The target is holo-[acyl-carrier-protein] synthase from Deinococcus deserti.

Target sequence: MIVAVGHDLIEIERIRRMLLREGPRAQKLFAPCELEYAARLSDPTPSLAARFAAKEAFQKVWPRPHGWRDVWVERERTPDGPFPFTPPVLGFTETIAEEMRERGWVAHLTLTHTKEHASAVVVLEER

Starting binder sequence: GNRARVRVHLLARDRETGEVLPVQTVEETVPDTPDGIYMAKVLAQGSVPDSEELLAVRVEVDR

Co-folded model of the target and the binder:
Amino acid sequence: MIVAVGHDLIEIERIRRMLLREGPRAQKLFAPCELEYAARLSDPTPSLAARFAAKEAFQKVWPRPHGWRDVWVERERTPDGPFPFTPPVLGFTETIAEEMRERGWVAHLTLTHTKEHASAVVVLEER
Amino acid sequence: GNRARVRVHLLARDRETGEVLPVQTVEETVPDTPDGIYMAKVLAQGSVPDSEELLAVRVEVDR
């Protein structure tokens, strides 16, 4: 059963300007794994913008306040698979993960970006 | 003029001990626009260390 759907669309240049203006303060919005993944790319900003959109999309479905780094996007390396990484999924702090287990909830994520915009959809499902 | 003083009050709990911590306030002057105020809120939330669980956020704006 679908509990909620969240969507966010953001201009990549808004994130680029934030990162330039705020430096380390802006980097603290992202989990270490998110920064590490983005740093492997020639231009990290579209990837970070998509992750920002994912966090905003999750805020629209989650029923209580949480920290910006309490939800993140992760991808696992797949050295034996046809692709170098898994599709992106949401990771959570223990507090959120525990509540999801108690409620029987799972979160589904999809991300995309163009040259100018990044978008994320989060679907909160009760199994 | 076209600037606003934003105070973002953050209530958090230590994840290890479970103790609710004294409210922390992050204050800055930003453009008096919805985007400027929202970004101040976002950046203040980012200042919460990983050792802490955010429980509540309150934003005050002085124009």

All structures here are computed, and the effects on binding are estimates that have not been tested by experiment.

## Mutant 1: G36A

Does predicted binding rise after G36A? Yes, it rises. Position 36 lies in the binder's helix, and neither glycine nor alanine makes steady contact with the target. Alanine generally favors a helix, so it may steady this one. Elsewhere, binder R15 gains a hydrogen bond to target T95, while binder E28 comes near the like charge of target E22. G36A is carried forward.

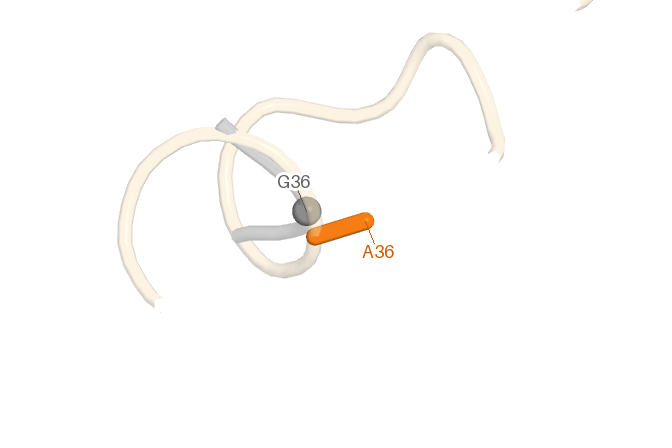
G36A, with no target residue near enough to draw; close-ups show the old side chain in gray, the new one in orange and target residues in blue. Only one of the repeated predictions is pictured each time, with dashes for its possible hydrogen bonds; the text follows the consensus of the predictions, so the two can differ.

## Mutant 2: V42A and L43A

Would a mutant with V42A and L43A be expected to bind less well than the best design so far? Yes, far less well, and no reliable complex emerges. Both positions are in the binder's helix. V42 nestles against target L29, F52 and W68, while L43 lies against target E22, R25, A26 and L29. Two alanines probably leave this largely nonpolar surface underfilled, though their separate costs are unknown. Neither is kept.

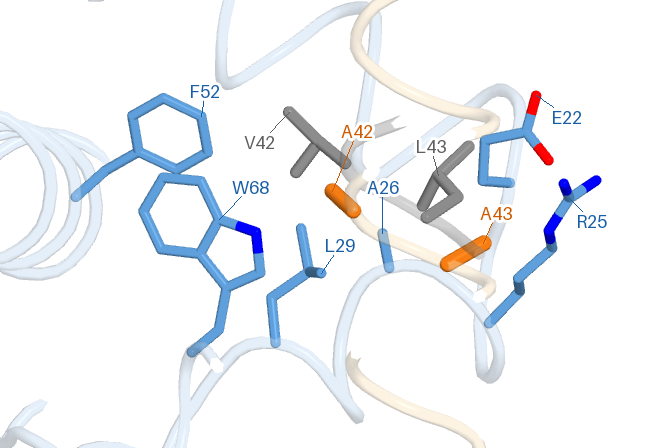
V42A and L43A, with target E22, R25, A26, L29, F52 and W68.

## Mutant 3: D35L and L54I

Are D35L and L54I likely to strengthen binding? No, they probably weaken it greatly. Binder D35, in the helix, forms a salt bridge with target R14 that leucine cannot make. Binder L54, in the third strand, rests on target H66 and G67, where isoleucine's earlier branching might fit differently. The mutant cannot be placed on the target with confidence, so either change could be responsible. Both are dropped.

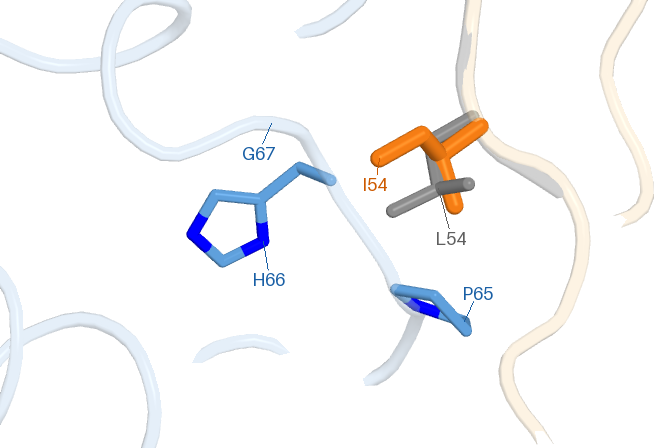
L54I, with target P65, H66 and G67.

## Mutant 4: L43I and E53D

Is predicted binding worse or better with L43I and E53D? Worse. Binder I43 still meets target E22, R25 and A26 but loses L29. In the binder's third strand, E53 only grazes target T95, whereas D53 lies against it and forms a hydrogen bond, but also sits near the negative charge of target D70. Binder R15 trades its bond to T95 for contact with target T93, and binder M39 reaches target R14. Charge repulsion or a poorer fit at 43 may outweigh the gains, and the pair is set aside.

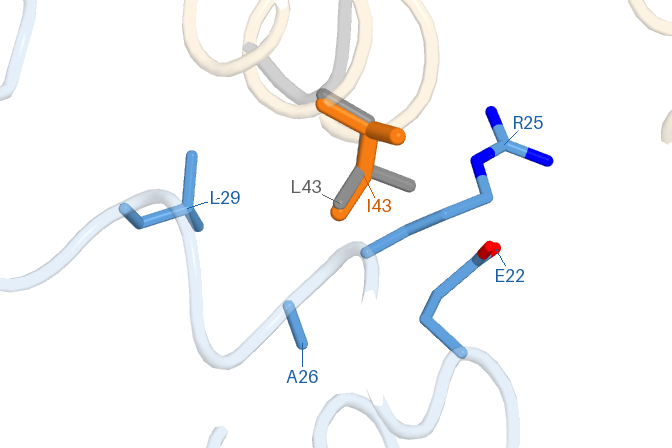
L43I, with target E22, R25, A26 and L29.

## Mutant 5: G46K

Does G46K undermine what the best design so far does well in the model? Yes, severely, leaving no dependable binding arrangement. G46, in the binder's helix, makes a backbone hydrogen bond to target R69. Having no side chain probably lets it approach closely enough to do so. Lysine adds bulk there, along with positive charge near target R25, K28 and R69. Glycine stays.

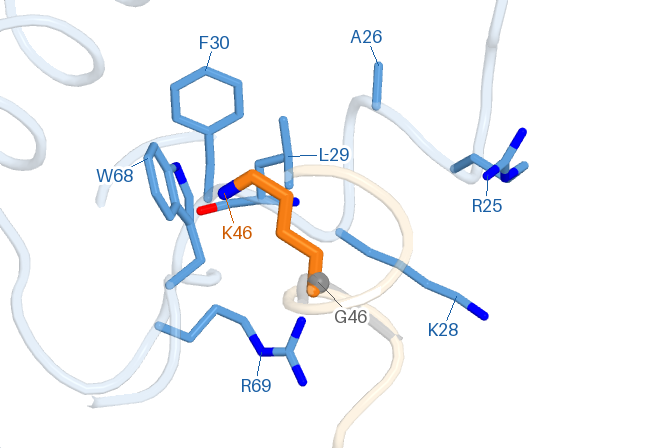
G46K laid onto the earlier design's pose, with target R25, A26, K28, L29, F30, W68 and R69.

## Mutant 6: N2P and Q45E

Does computed binding rise after N2P and Q45E? Yes, it rises. Position 2, in a binder loop, has no steady target contact before or after. In the binder's helix, Q45 leans on target W68, and E45 keeps that contact while adding a hydrogen bond to it. Glutamate is a good acceptor for tryptophan's ring NH, a plausible source of the gain, although the proline may contribute too. Binder R15 loses its bond to target T95 and binder L43 its contact with target L29, so neither seems essential. Both changes are carried forward.

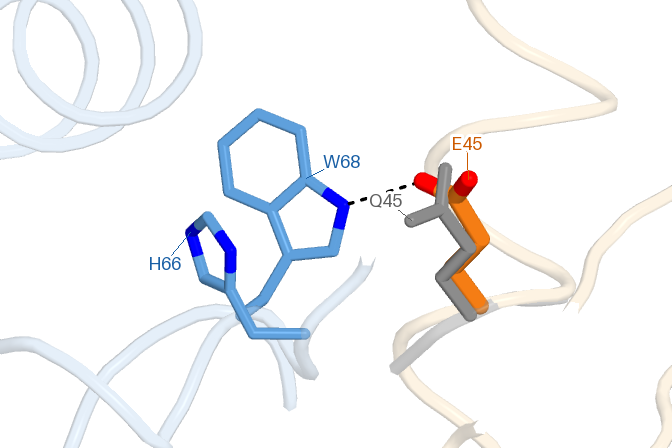
Q45E, with target H66 and W68.

## Mutant 7: R15Y and V42M

Would a mutant with R15Y and V42M be predicted to bind less well than the best design so far? Yes, much less well. R15, in a binder loop, forms a salt bridge with target D70, and tyrosine lacks the charge to replace it. Methionine is nonpolar like binder V42, but may be too long for the space among target L29, F52 and W68. With no trustworthy complex to inspect, these explanations remain tentative. Neither change is kept.

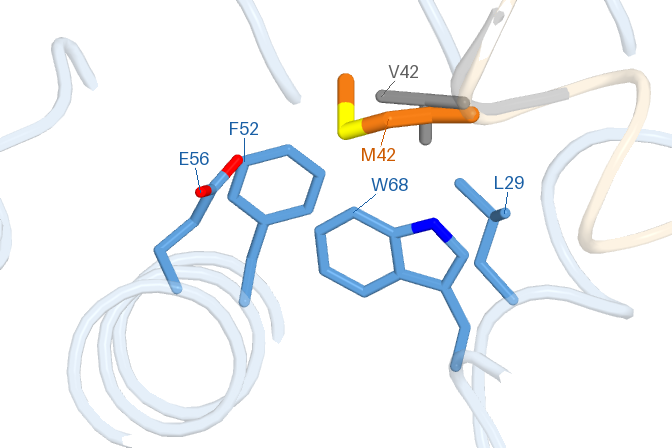
V42M, with target L29, F52, E56 and W68.

## Mutant 8: Y38N and D50E

Are Y38N and D50E likely to strengthen binding? No, they probably weaken it sharply, and the mutant finds no convincing position on the target. Y38, in the binder's helix, both lies against target E56 and hydrogen bonds to it, which the much shorter asparagine would struggle to do. D50, in a binder loop, forms a salt bridge with target R69. Glutamate keeps the charge but extends its reach. Losing the tyrosine looks more disruptive, though the pair cannot show this. Both are discarded.

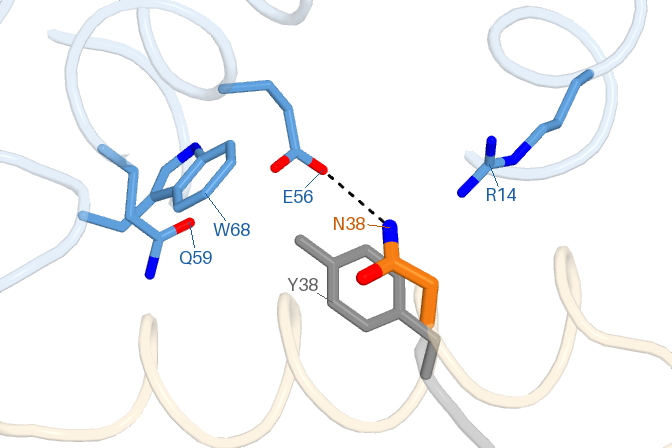
Y38N, with target R14, E56, Q59 and W68.

## Mutant 9: D35P and L54M

Is modeled binding worse or better with D35P and L54M? Far worse. Binder D35 has close contact and a salt bridge with target R14, whereas proline only brushes it and may also disturb the helix. Binder M54 retains target H66 but loses G67. These are the positions changed in mutant 3, again together, so their effects remain entangled. The best design so far is unchanged.

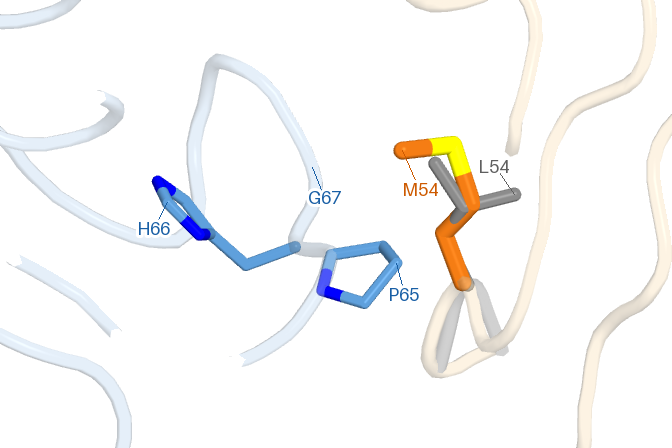
L54M, with target P65, H66 and G67.

## Mutant 10: L43Y and G46W

Do L43Y and G46W undermine the predicted binding of the best design so far? Yes, badly, and no credible complex remains. Binder L43 fits against target E22, R25 and A26, and the backbone of binder G46 bonds to target R69. Two large rings on neighboring turns probably hold the helix away from the target. That agrees with G46K, though it leaves the effect of L43Y alone unknown. Neither is kept.

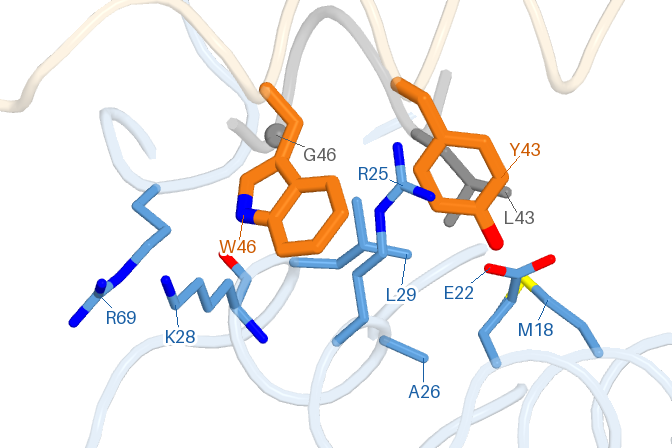
L43Y and G46W, with target M18, E22, R25, A26, K28, L29 and R69.

## Mutant 11: R15K and P49Y

Does predicted binding rise after R15K and P49Y? No, it falls steeply. Binder K15 keeps the positive charge but loses the salt bridge, making only glancing contact with target D70 and T93. Arginine's longer reach and broad charged tip may matter here. In another binder loop, P49 and Y49 both just skim target R69, so the ring adds little, while removing proline could loosen the loop. Both changes are dropped.

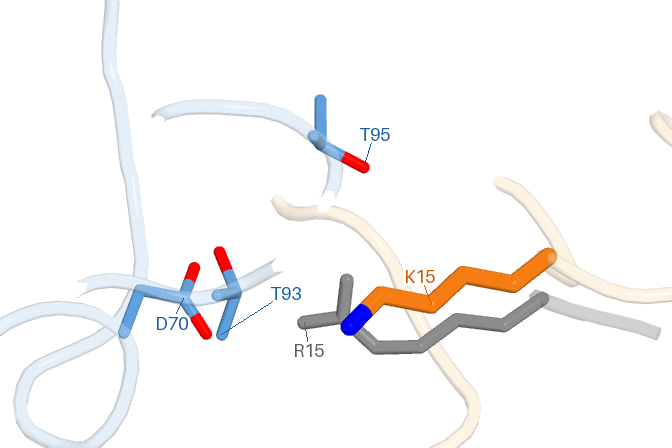
R15K, with target D70, T93 and T95.

## Mutant 12: E28D and E45D

Would a mutant with E28D and E45D be expected to bind less well than the best design so far? Yes, far less well. In the binder's second strand, D28 keeps the salt bridge to target R25 and escapes the like charge of target E22. Binder D45 touches target G67 and W68, but its hydrogen bond now goes to the W68 backbone. Binder M39 and L43 also gain contact with target F52 and L29, respectively. The altered bond may be costly, but these contacts do not readily explain so large a decline. Both glutamates stay.

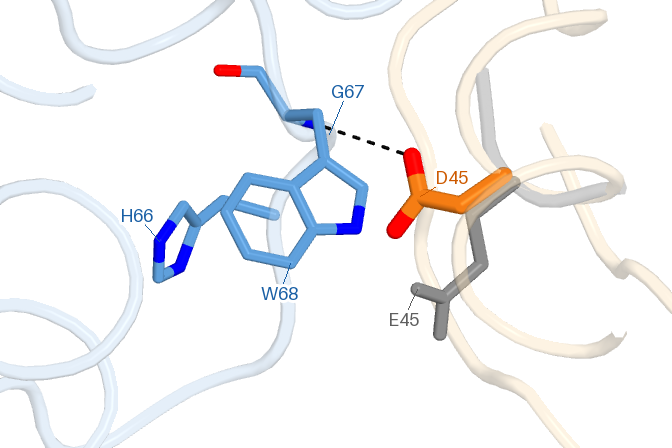
E45D, with target H66, G67 and W68.

## Mutant 13: K41G and E45Y

Are K41G and E45Y likely to strengthen binding? No, they probably weaken it considerably. Binder K41 has only a faint contact with target Q59, which glycine loses, and glycine may also destabilize the helix. Binder Y45 still rests against target W68 but makes no hydrogen bond to it. Binder L43 regains target L29, which evidently does not compensate. The pair is set aside.

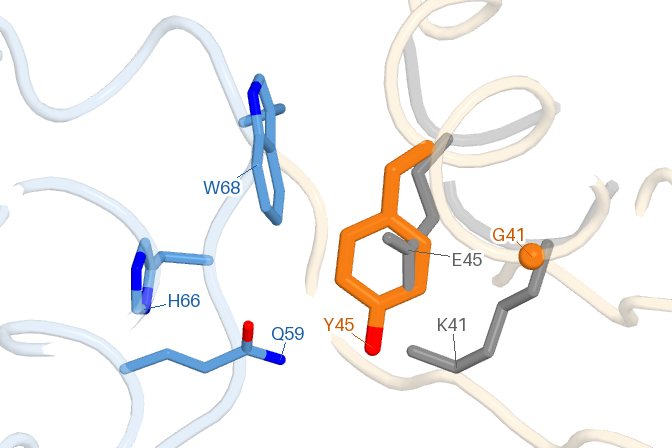
K41G and E45Y, with target Q59, H66 and W68.

## Mutant 14: L54F and L55F

Is computed binding worse or better with L54F and L55F? Neither; it is about the same. In the binder's third strand, F54 keeps leucine's contacts with target H66 and G67 and adds P65. Binder F55, like the leucine before it, only grazes target P65. Meanwhile, binder E45 loses its snug contact with target W68. This target loop seems to accommodate larger nonpolar side chains without a net benefit, and the leucines stay.

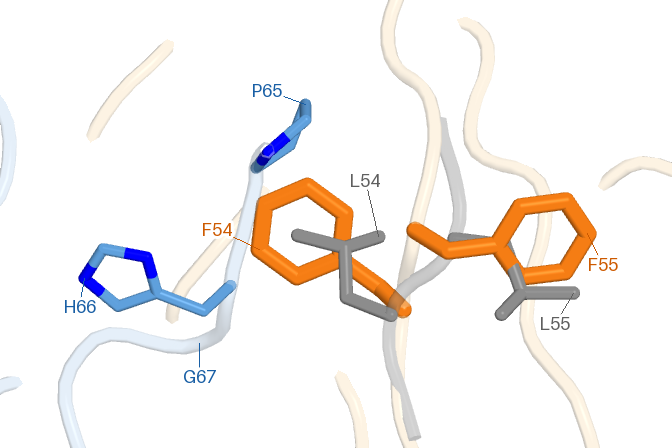
L54F and L55F, with target P65, H66 and G67.

## Mutant 15: P31D and D62T

Do P31D and D62T undermine what the best design so far does well in the model? No, they build on it and improve predicted binding. Positions 31 and 62 lie in the binder's second and third strands, and neither has steady target contact before or after, so contacts do not explain the gain. Threonine generally suits a strand better than aspartate, and the pair may help the binder's own fold. Both are carried forward.

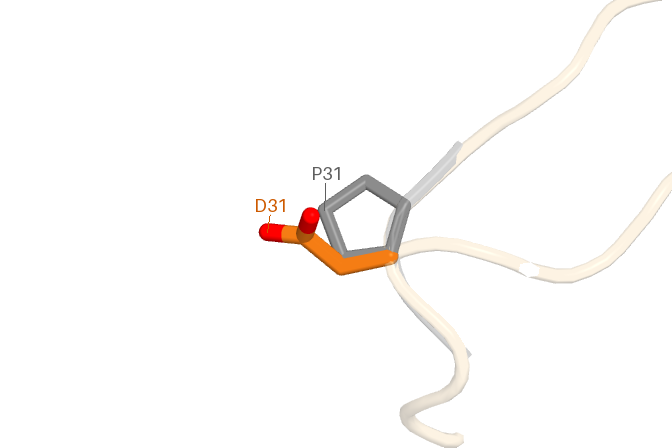
P31D, with no target residue near enough to draw.

## Mutant 16: E28D and P49L

Does modeled binding rise after E28D and P49L? No, it falls a long way, with no reliable placement on the target. Binder E28 forms a salt bridge with target R25, but aspartate manages that in mutant 12, so shortening need not break it. Binder P49 hardly meets target R69, yet its rigid ring may position its neighbors V48 and D50, which both bond to that arginine. Each change has a poorly faring precedent at its position, always with a partner, so the cause is unresolved. Neither is kept.

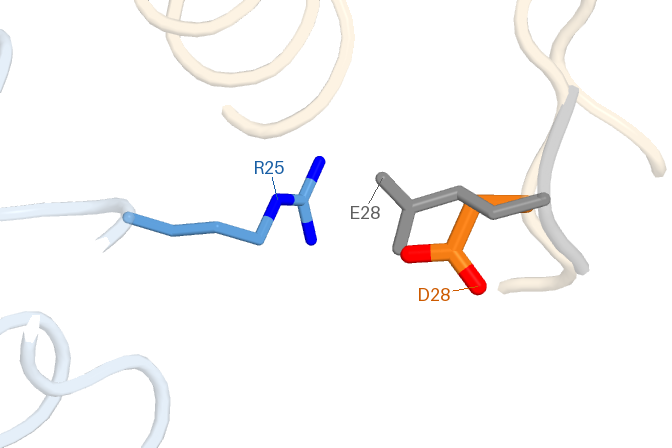
E28D laid onto the earlier design's pose, with target R25.

## Mutant 17: A44L and E45L

Would a mutant with A44L and E45L be predicted to bind less well than the best design so far? Yes, much less well. In the binder's helix, L44 makes no more than alanine's light contact with target R25. Binder L45 stays against target W68 but cannot hydrogen bond through its side chain. As with tyrosine at 45, nonpolar contact alone seems a poor substitute, although A44L may share the cost. Both are dropped.

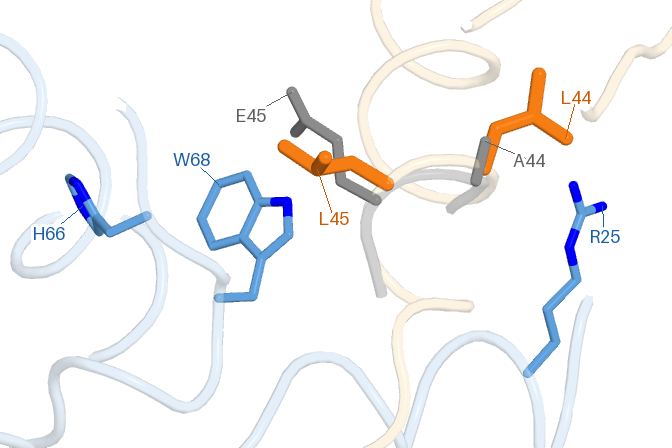
A44L and E45L, with target R25, H66 and W68.

## What the predictions favor

The best design overall is mutant 15, which carries N2P, P31D, G36A, Q45E and D62T. It is predicted to bind far better than the starting design, with a confidently modeled interface.

Final binder sequence: GPRARVRVHLLARDRETGEVLPVQTVEETVDDTPDAIYMAKVLAEGSVPDSEELLAVRVEVTR

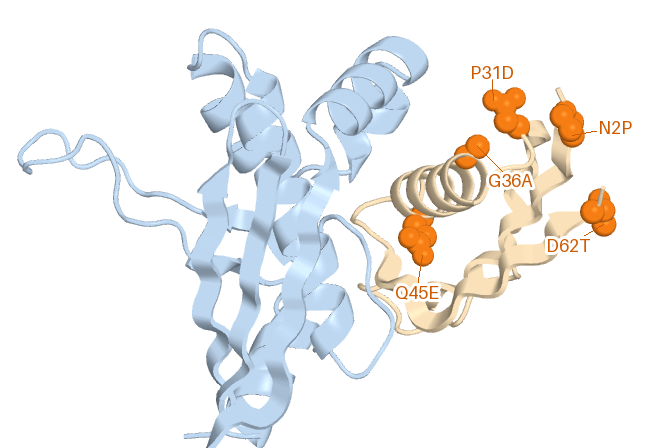
The final complex, with the target in pale blue, the binder in pale orange and side chains that differ from the start as orange spheres.

The predictions favor a binder helix with medium-sized nonpolar side chains at its center: V42 against target L29, F52 and W68, L43 against target E22, R25 and A26, and M39 against target M18. Beside them, binder Y38 and E45 combine close contact with hydrogen bonds to target E56 and W68, respectively. Binder position 46 is best left as glycine, whose backbone joins that of V48 in bonding to target R69.

Around the helix, the models favor complementary charges, pairing binder R15 with target D70, binder E28 with target R25, and binder D50 with target R69. Binder D35 is retained too, although its salt bridge to target R14 is not a steady feature of the final model. Binder position 54 takes leucine or phenylalanine against target H66 and G67. Positions without target contact deserve attention as well, since most of the retained changes lie there.

The clearest thing to avoid is a large side chain at binder position 46. Less certainly, because the changes come in pairs, the predictions disfavor shrinking or enlarging 42 and 43, replacing Y38, E45 or P49, and assuming that a side chain of the same charge will serve equally well.